Replacements in a nanobody against an Mth938-like protein

The target was an Mth938-like domain-containing protein from Alphaproteobacteria, or possibly one domain of it. Its site spanned helices, strands and loops, and mixed hydrophobic side chains with arginines and glutamates.

Target sequence: MDITPLIPSGRQIVKGYGDGGFTISGIRWEGSVLVLPDRTQSWGVTELSQVTEESLSPILNLAERPRLLLLGCGQRMALVPAALRMALRQAGITLELMDTGGACRTYNVLVSEERSVAAALIAV

Starting nanobody sequence: QLQLVESGGGLVQAGGSMRLSCAASGSSSISLQGWHRQAPGKQRELVAAILRSYIDYDDSVKGRFTISRDNTKNTVYLQMNSLKVEDTAVYYCARLMFGDDFKMYWGQGTQVTVSS

This is the structural model for those sequences.
């Protein structure tokens, strides 16, 4: 019996957030996460001031980069350096900031409509 | 509570143009806004979305439709040009509200019919 090749991971959906983590596609994640087109991974960022081009390298290193990156920046809106926005824009990525809850909801709506979106979510 | 009211639909000849409007009352929050459509026997599909500087279109309408907004009127528009019979559908505006209730709000829909 031949074993078929592994099918790429399916669509990631954020089912819950809070208590310092997320529930994504049936898996509980403690701490911040990067939600990529076909997988989720831990993200070592706990507050917006720690977000850098390097901290977003898993997104920037994707073979097919998302057109939109939603940055969930915690409880409150904040600003990011213009240089970071420029670096992402040069990579073809529009950066939009919002609180973490808004980012989760916006991400789910756009991914359910098959839009090219990823999320970087700071845990609350 | 947010209420969304669409207007501008109707009958139009193929190749024509139409502008839909979606006025919101009871809110001025910045949010994800968009237009969806549902043709007979089909699932509802996203047509266009706008979130601050991010704008996206379904491939079937790209280059023909333009989404825009006027924040002073709390209104989102969909300019539809070069209309095709396949664009016939009920068009709904939608808005995802941020804040405590994180709710998706929908208008009642407006019929767009494109005749050949």
């Amino acid at each position: 019996m031949d074993i078929t090749p592994l099918i790429p991971s399916g669509r990631q959906i954020v089912k819950g957030y809070g208590d310092g983590g997320f529930t994504i596609s049936g898996i509980r994640w403690e701490g911040s996460v990067l939600v990529l087109p076909d997988r989720t991974q831990s993200w070592g960022v706990t507050e917006l001031s720690q977000v850098t081009e390097e901290s977003l390298s898993p997104i920037l290193n994707l073979a097919e980069r998302p057109r939109l990156l939603l940055l969930g920046c915690g409880q409150r809106m904040a600003l990011v350096p213009a240089a970071l926005r420029m670096a992402l824009r040069q990579a073809g990525i529009t950066l939009e900031l919002m609180d973490t809850g808004g980012a989760c909801r916006t991400y789910n709506v756009l991914v359910s409509e098959e839009r090219s979106v990823a999320a970087a979510l700071i845990a609350v | 509570q947010l209420q969304l009211v669409e207007s501008g639909g109707g009958l139009v000849q193929a190749g024509g143009s139409m502008r839909l409007s979606c006025a919101a009352s009871g809110s001025s929050s910045i949010s994800l806004q968009g237009w969806h459509r549902q043709a007979p026997g089909k699932q509802r599909e996203l047509v266009a979305a706008i979130l601050r500087s991010y704008i996206d279109y379904d491939d079937s309408v790209k280059g023909r439709f333009t989404i825009s907004r006027d924040n002073t009127k709390n209104t989102v528009y969909l300019q539809m040009n070069s209309l095709k019979v396949e664009d016939t559908a009920v068009y709904y505006c939608a808005r995802l509200m941020f804040g405590d209730d994180f709710k998706m709000y929908w208008g009642q829909g407006t019929q767009v019919t494109v005749s050949s």

All structures and outcomes described here were predicted by computation, and none was checked by experiment. Numbering is sequential along each chain and follows no antibody scheme. Every replacement was made in the binder, and each variant was compared with the parent, meaning the best design up to that point.

In the starting model, the binder's second recognition loop, CDR2, made polar contacts with target Arg67, Glu96 and Arg115. Binder Leu32 in CDR1 and several CDR3 side chains rested on the helical part of the site, while framework Leu46 lay against target Glu113 and Arg115.

The D56Q variant underperformed the starting design in silico by a wide margin. Binder Asp56 had formed salt bridges with target Arg67 and Arg115, and with glutamine there the binder could not be placed reliably. An amide can hydrogen-bond but carries no charge, so it was probably a poor partner for two arginines.

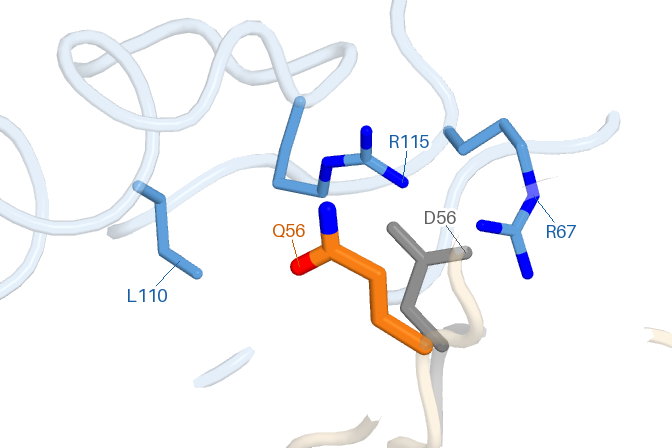
D56Q overlaid on the parent's pose, with the old side chain in gray, the new one in orange, and target Arg67, Leu110 and Arg115 in blue. Each close-up shows one of several predicted models, with close polar atoms joined by dashes; some don't hold up in repeat predictions, and the text doesn't count them.

G99S, in CDR3, outperformed the parent in silico and was carried forward. Neither glycine nor serine touched the target consistently, but binder Asp56 gained packing against target Arg115, and binder Phe102 against target Gly102. Serine allows fewer backbone conformations than glycine and may have steadied the loop.

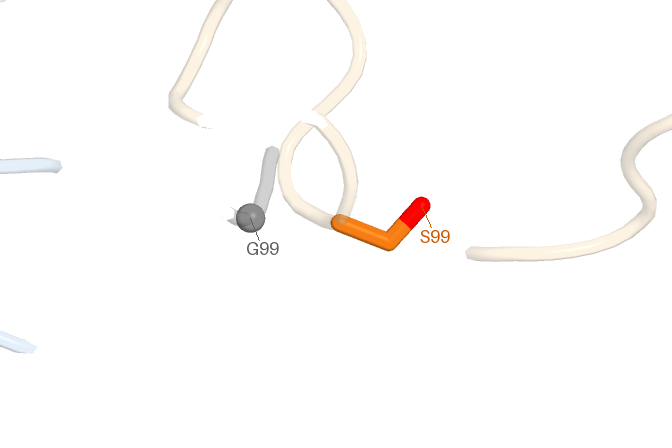
G99S, with the old binder overlaid on the new pose and no target residue near enough to draw.

Together, L51F and R52L underperformed heavily in silico. Binder Leu51 and Arg52 had both rested on target Glu96, the arginine also forming a salt bridge with it. The variant adopted a different pose, with Phe51 against target Val109, Leu110, Glu113 and Arg115, and Leu52 against target Glu113. Added bulk, lost charge or both may have dislodged CDR2.

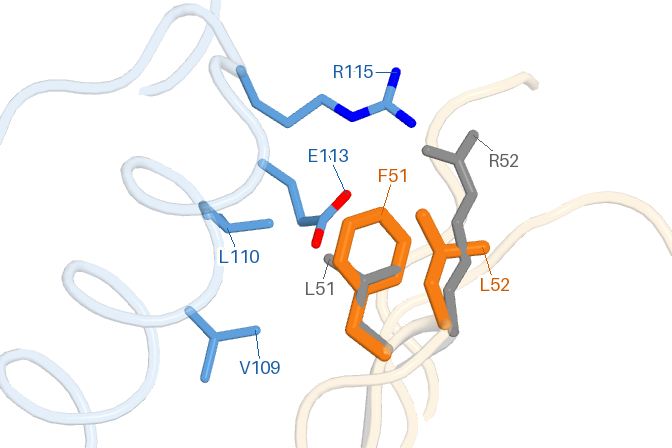
L51F and R52L near target Val109, Leu110, Glu113 and Arg115, with the old binder overlaid on the new pose.

The variant carrying D58E and L96R also greatly underperformed in silico. In the parent, binder Asp58 paired with target Arg115 and binder Leu96 packed against target Thr106, whereas the variant had no dependable pose. Glutamate kept the charge but lengthened the side chain, and arginine put a large cation in a packing position. Either could have been responsible.

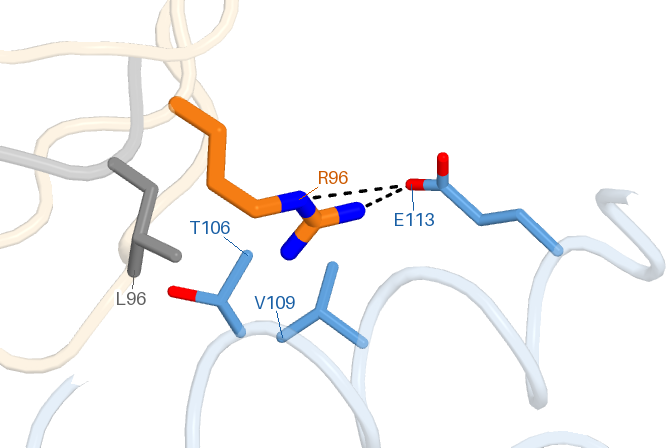
L96R with target Thr106, Val109 and Glu113.

Combining D56Y with F98T gave a variant that underperformed sharply in silico. Binder Asp56 had bridged the two target arginines, and binder Phe98 had leaned on target Met98. The pose shifted, leaving Tyr56 grazing target Met98, Asp99 and Gly102, and Thr98 grazing target Leu110. Binder Arg52 also lost its hold on target Glu96, and binder Leu46 its packing on target Arg115. Given the D56Q result, removing the aspartate was a plausible cause.

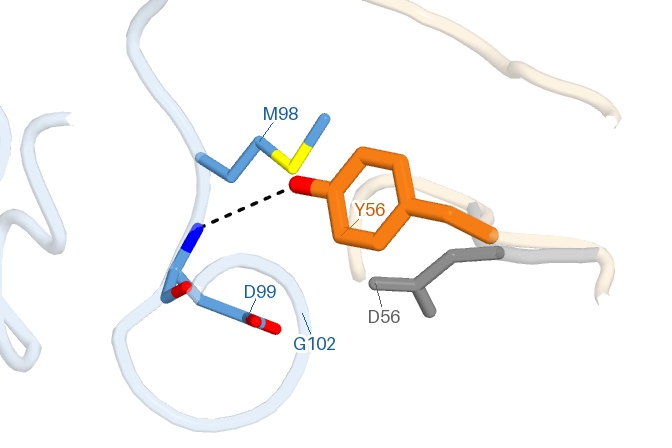
D56Y near target Met98, Asp99 and Gly102, with the old binder overlaid on the new pose.

On its own, L51I underperformed the parent by a large margin in silico. Binder Leu51 had packed against target Glu96, and the isoleucine variant found no reliable placement. The two residues are isomers, but isoleucine branches closer to the backbone, which suggested that shape mattered here beyond hydrophobicity.

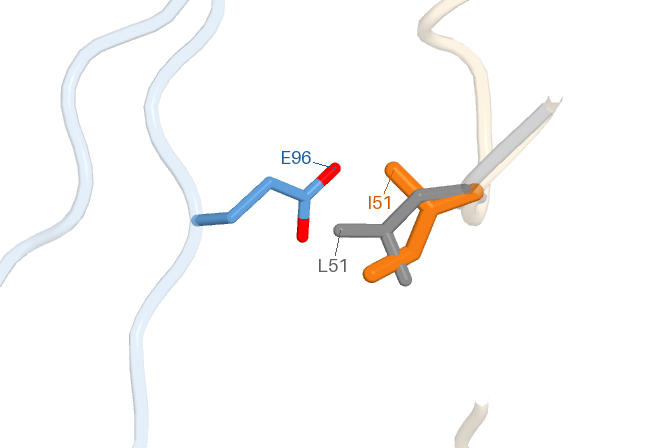
L51I beside target Glu96, overlaid on the parent's pose.

With M104F, the binder underperformed in silico. Its Met104 had only brushed target Val109, while phenylalanine packed against that residue. The contacts did not explain the decline, and fuller packing evidently did not guarantee a better design.

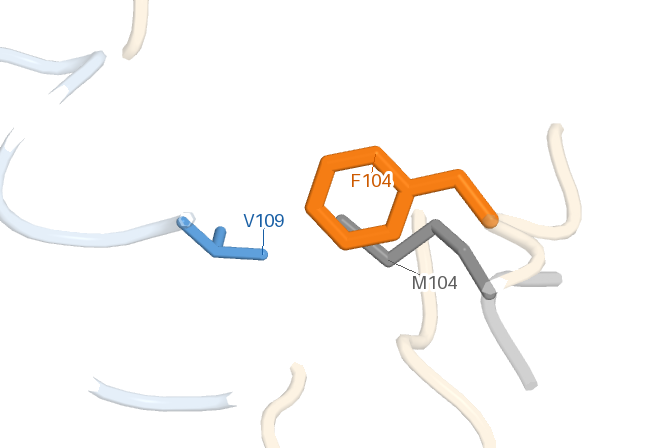
M104F beside target Val109.

L32Y and Y54M jointly underperformed in silico, and by a long way. Binder Leu32 had covered target Val109 and Leu110, and binder Tyr54 target Leu68 and Leu110. No trustworthy pose remained. A larger residue at position 32 may have crowded this hydrophobic patch, or the missing ring at 54 may have left it poorly covered.

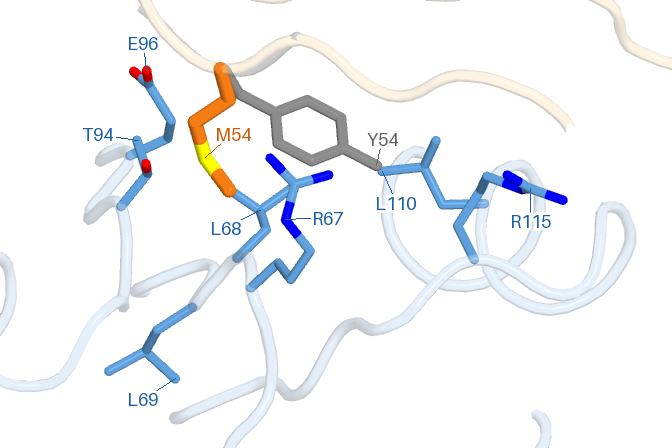
Y54M overlaid on the parent's pose, among target residues including Leu68, Thr94, Glu96 and Leu110.

The pairing of D56Q with Y57D strongly underperformed in silico. The parent used binder Asp56 for its salt bridges and the backbone of binder Tyr57 for a hydrogen bond to target Arg115, but the variant could not be positioned with confidence. An acid one position along apparently could not stand in for Asp56.

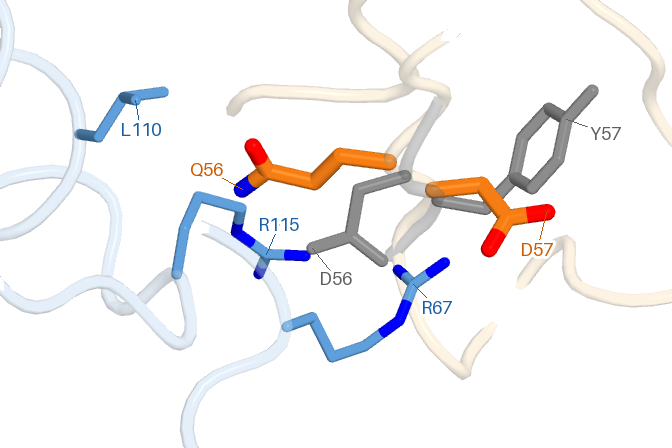
D56Q and Y57D overlaid on the parent's pose, with target Arg67, Leu110 and Arg115.

A variant with F98V and D100A outperformed in silico and became the parent, retaining G99S. Binder Phe98 had packed against target Met98, whereas valine only skimmed target Gly102. Binder position 100 made no lasting contact before or after, and Asp56 lost its packing on target Arg115 while keeping the salt bridges. These contacts did not account for the gain, and neither replacement could be credited alone.

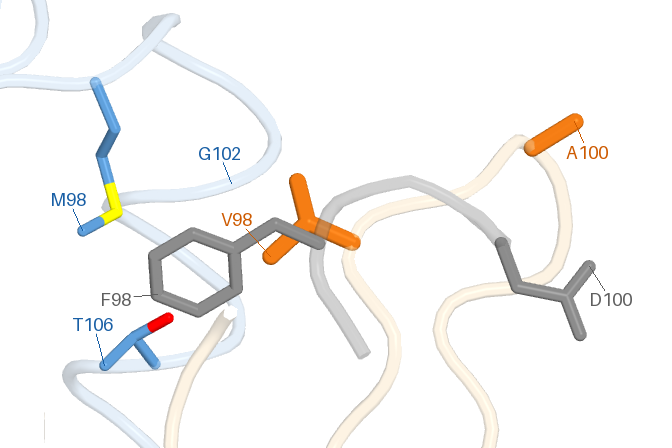
F98V and D100A with target Met98, Gly102 and Thr106.

Y54W roughly matched the parent in silico and was not kept. Binder Tyr54 had packed on target Leu68 and made a backbone hydrogen bond to target Glu96. Tryptophan spread across target Leu68, Thr94 and Leu110 without that bond. There seemed to be room for a larger aromatic ring, though with no net benefit.

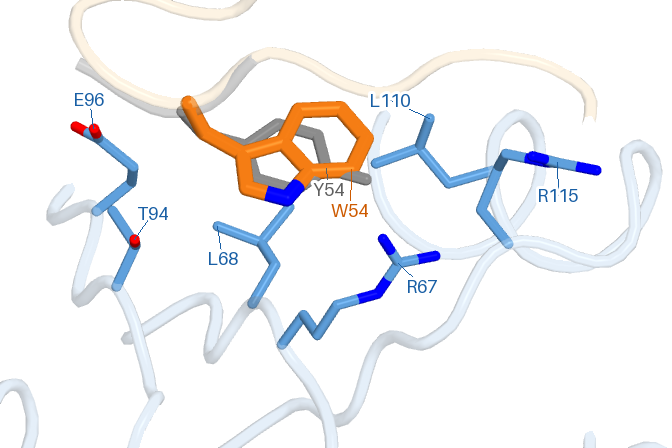
Y54W among target residues including Leu68, Thr94, Glu96 and Leu110.

When I55D accompanied L96V, the variant underperformed in silico. Binder position 55 kept its backbone hydrogen bond to target Arg67. Binder Leu96 had spanned target Arg105, Thr106 and Val109, of which valine reached only Val109. Binder Val98 gained a backbone hydrogen bond to target Arg105, but binder Phe102 came away from target Gly101 and Gly102. Thinner packing along the helix was one possible cause, and the new charge at 55 another.

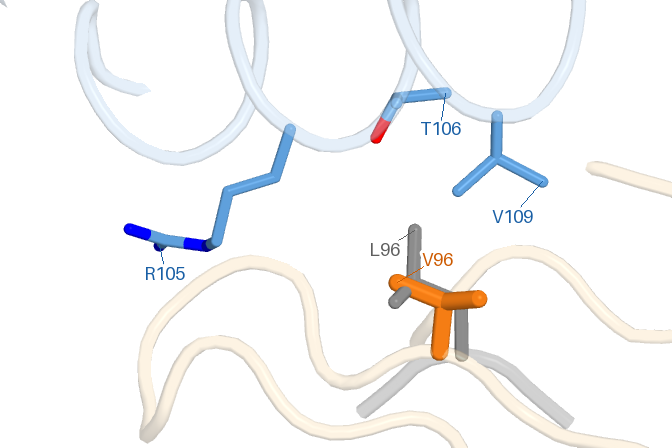
L96V with target Arg105, Thr106 and Val109.

In silico, Y54R with L96K underperformed severely. Binder Tyr54 had lain on target Leu68 and binder Leu96 along the target helix, and the variant yielded no credible pose. Both replacements put positive charge at packing positions near target arginines, where burying it would probably be costly.

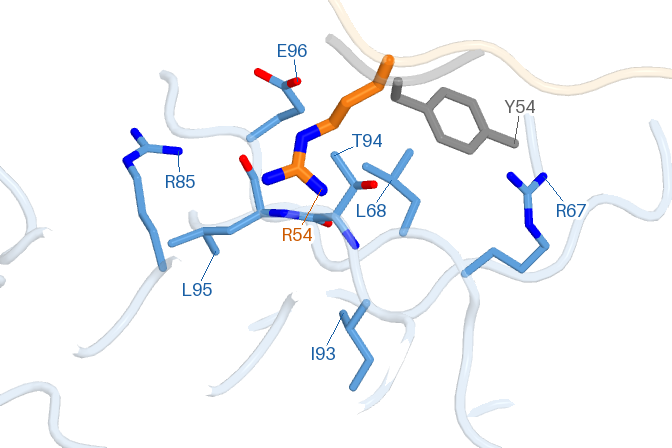
Y54R overlaid on the parent's pose, among target residues including Arg67, Leu68, Thr94 and Glu96.

The L32V and I55W variant underperformed by a wide margin in silico. Like leucine, binder Val32 packed on target Val109 and Leu110, but Trp55 lost the backbone hydrogen bond to target Arg67 and made no stable contact. The pose shifted, separating binder Leu51, Leu96 and Phe102 from target Met98, Thr106 and Gly101, respectively. The bulky tryptophan may have displaced CDR2, although the shorter valine could also have altered the fit.

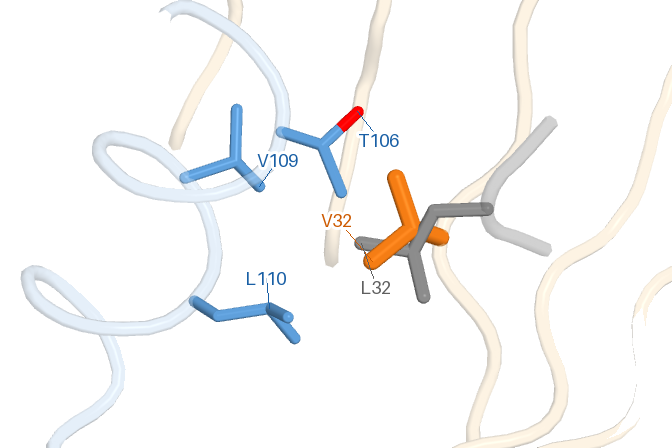
L32V with target Thr106, Val109 and Leu110.

L32H combined with Y57G greatly underperformed in silico. Binder Leu32 had sat on target Val109 and Leu110, while Tyr57 only lightly touched target Arg115 in this parent. The variant's placement was uncertain. Histidine may have been too polar for the patch, and glycine may have loosened CDR2.

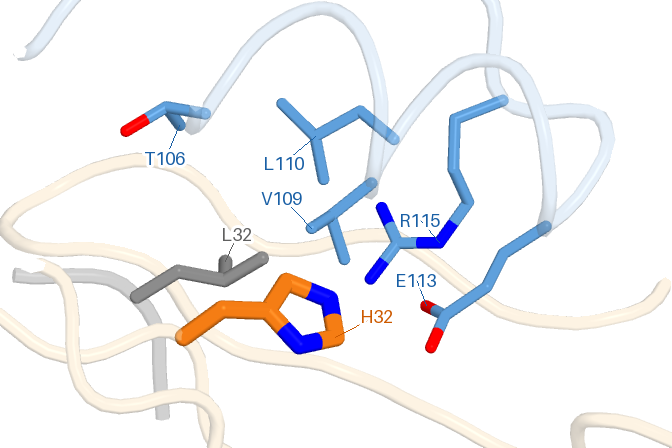
L32H with target Thr106, Val109, Leu110, Glu113 and Arg115.

With S53D and D56K, the binder underperformed heavily in silico. Its Ser53 had hydrogen-bonded to target Glu96 through both backbone and side chain, and its Asp56 had paired with target Arg67 and Arg115. No reliable pose emerged, plausibly because each replacement brought like charges together.

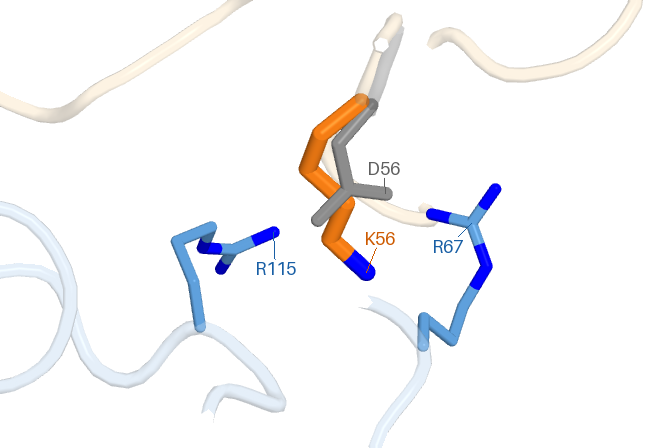
D56K overlaid on the parent's pose, with target Arg67 and Arg115.

The replacements D56E and L96E produced a variant that underperformed sharply in silico. The parent's Asp56 salt bridges and Leu96 packing gave way to a complex that could not be modelled confidently. Keeping an acid at 56 was not enough in this pair: its extra length may have spoiled the geometry, or the charge at 96 may have resisted burial.

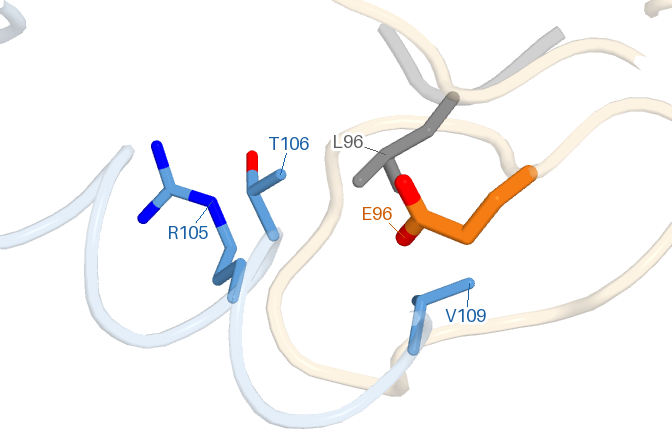
L96E with target Arg105, Thr106 and Val109.

R52V together with D58W underperformed in silico. Binder Arg52 had packed and formed a salt bridge with target Glu96 and hydrogen-bonded to the backbone of target Leu97, whereas valine scarcely reached that glutamate. Binder Trp58 packed on target Arg115, which Asp58 had only grazed in this parent, and binder Tyr54 gained packing on target Glu96. However, binder Leu46, Leu96 and Phe102 lost packing on target Arg115, Thr106 and Gly101, respectively. These scattered losses may have outweighed the gains.

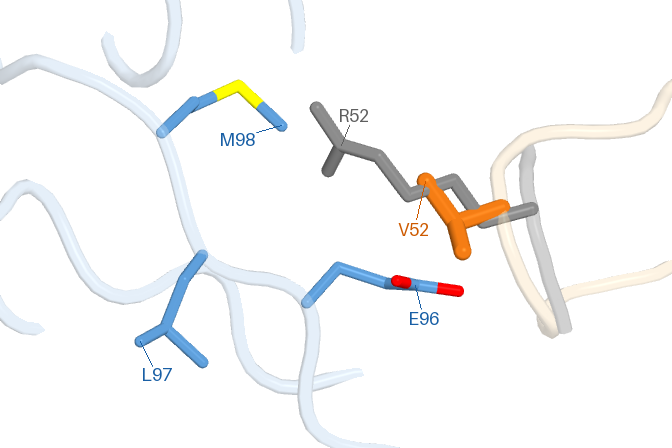
R52V with target Glu96, Leu97 and Met98.

R52G together with M104R outperformed in silico and was carried forward. Binder Gly52 gave up the arginine's salt bridge and hydrogen bond, barely reaching target Glu96. Meanwhile binder Arg104 formed a salt bridge with target Glu113, where methionine had only brushed target Val109. The new charge pair was a plausible source of the gain, but glycine's backbone freedom could also have helped, and neither replacement was tested alone.

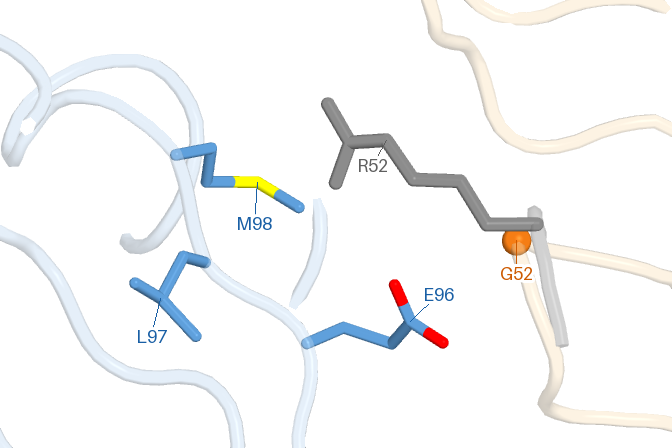
R52G with target Glu96, Leu97 and Met98.

That variant was the best overall. It carried R52G, F98V, G99S, D100A and M104R, far outperformed the starting design in silico, and had a confidently predicted interface.

Final nanobody sequence: QLQLVESGGGLVQAGGSMRLSCAASGSSSISLQGWHRQAPGKQRELVAAILGSYIDYDDSVKGRFTISRDNTKNTVYLQMNSLKVEDTAVYYCARLMVSADFKRYWGQGTQVTVSS

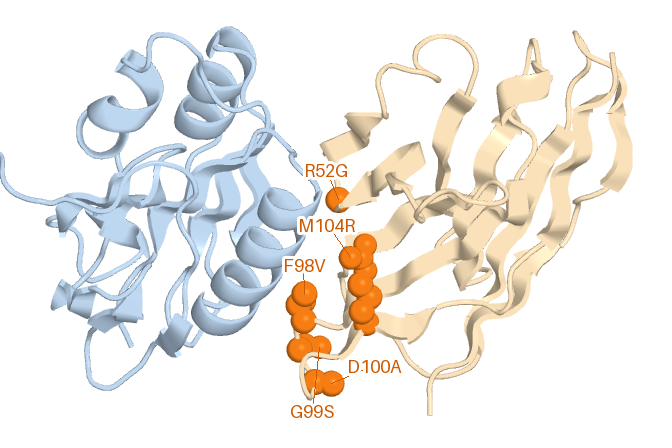
The final complex, with the target in pale blue, the binder in pale orange, and side chains that differ from the start as orange spheres.

Against this target, the predictions favored a CDR2 with aspartate at 56, paired with target Arg67 and Arg115, and leucine at 51, against target Glu96 and Met98. Single replacements supported both choices. An aromatic ring suited binder position 54 over target Leu68, with tyrosine and tryptophan about equal. The best design also kept Ser53 hydrogen-bonded to target Glu96, and backbone hydrogen bonds from binder positions 55 and 57 to the two target arginines.

On the helical side, where the evidence came mostly from paired replacements, the predictions favored leucines at binder positions 32 and 96 to cover target Thr106, Val109 and Leu110. They also favored arginine at 104, facing target Glu113, in combination with glycine at 52, and a CDR3 with valine, serine and alanine at 98 to 100. Binder His36 and Leu46 contacted target Glu113, and binder Phe102 target Arg105, but these were never varied. The changes to avoid were replacing Asp56, altering the shape of Leu51 and placing phenylalanine at 104, and, less certainly, putting charge at 53, 54 or 96, polar rings at 32 or a bulky ring at 55.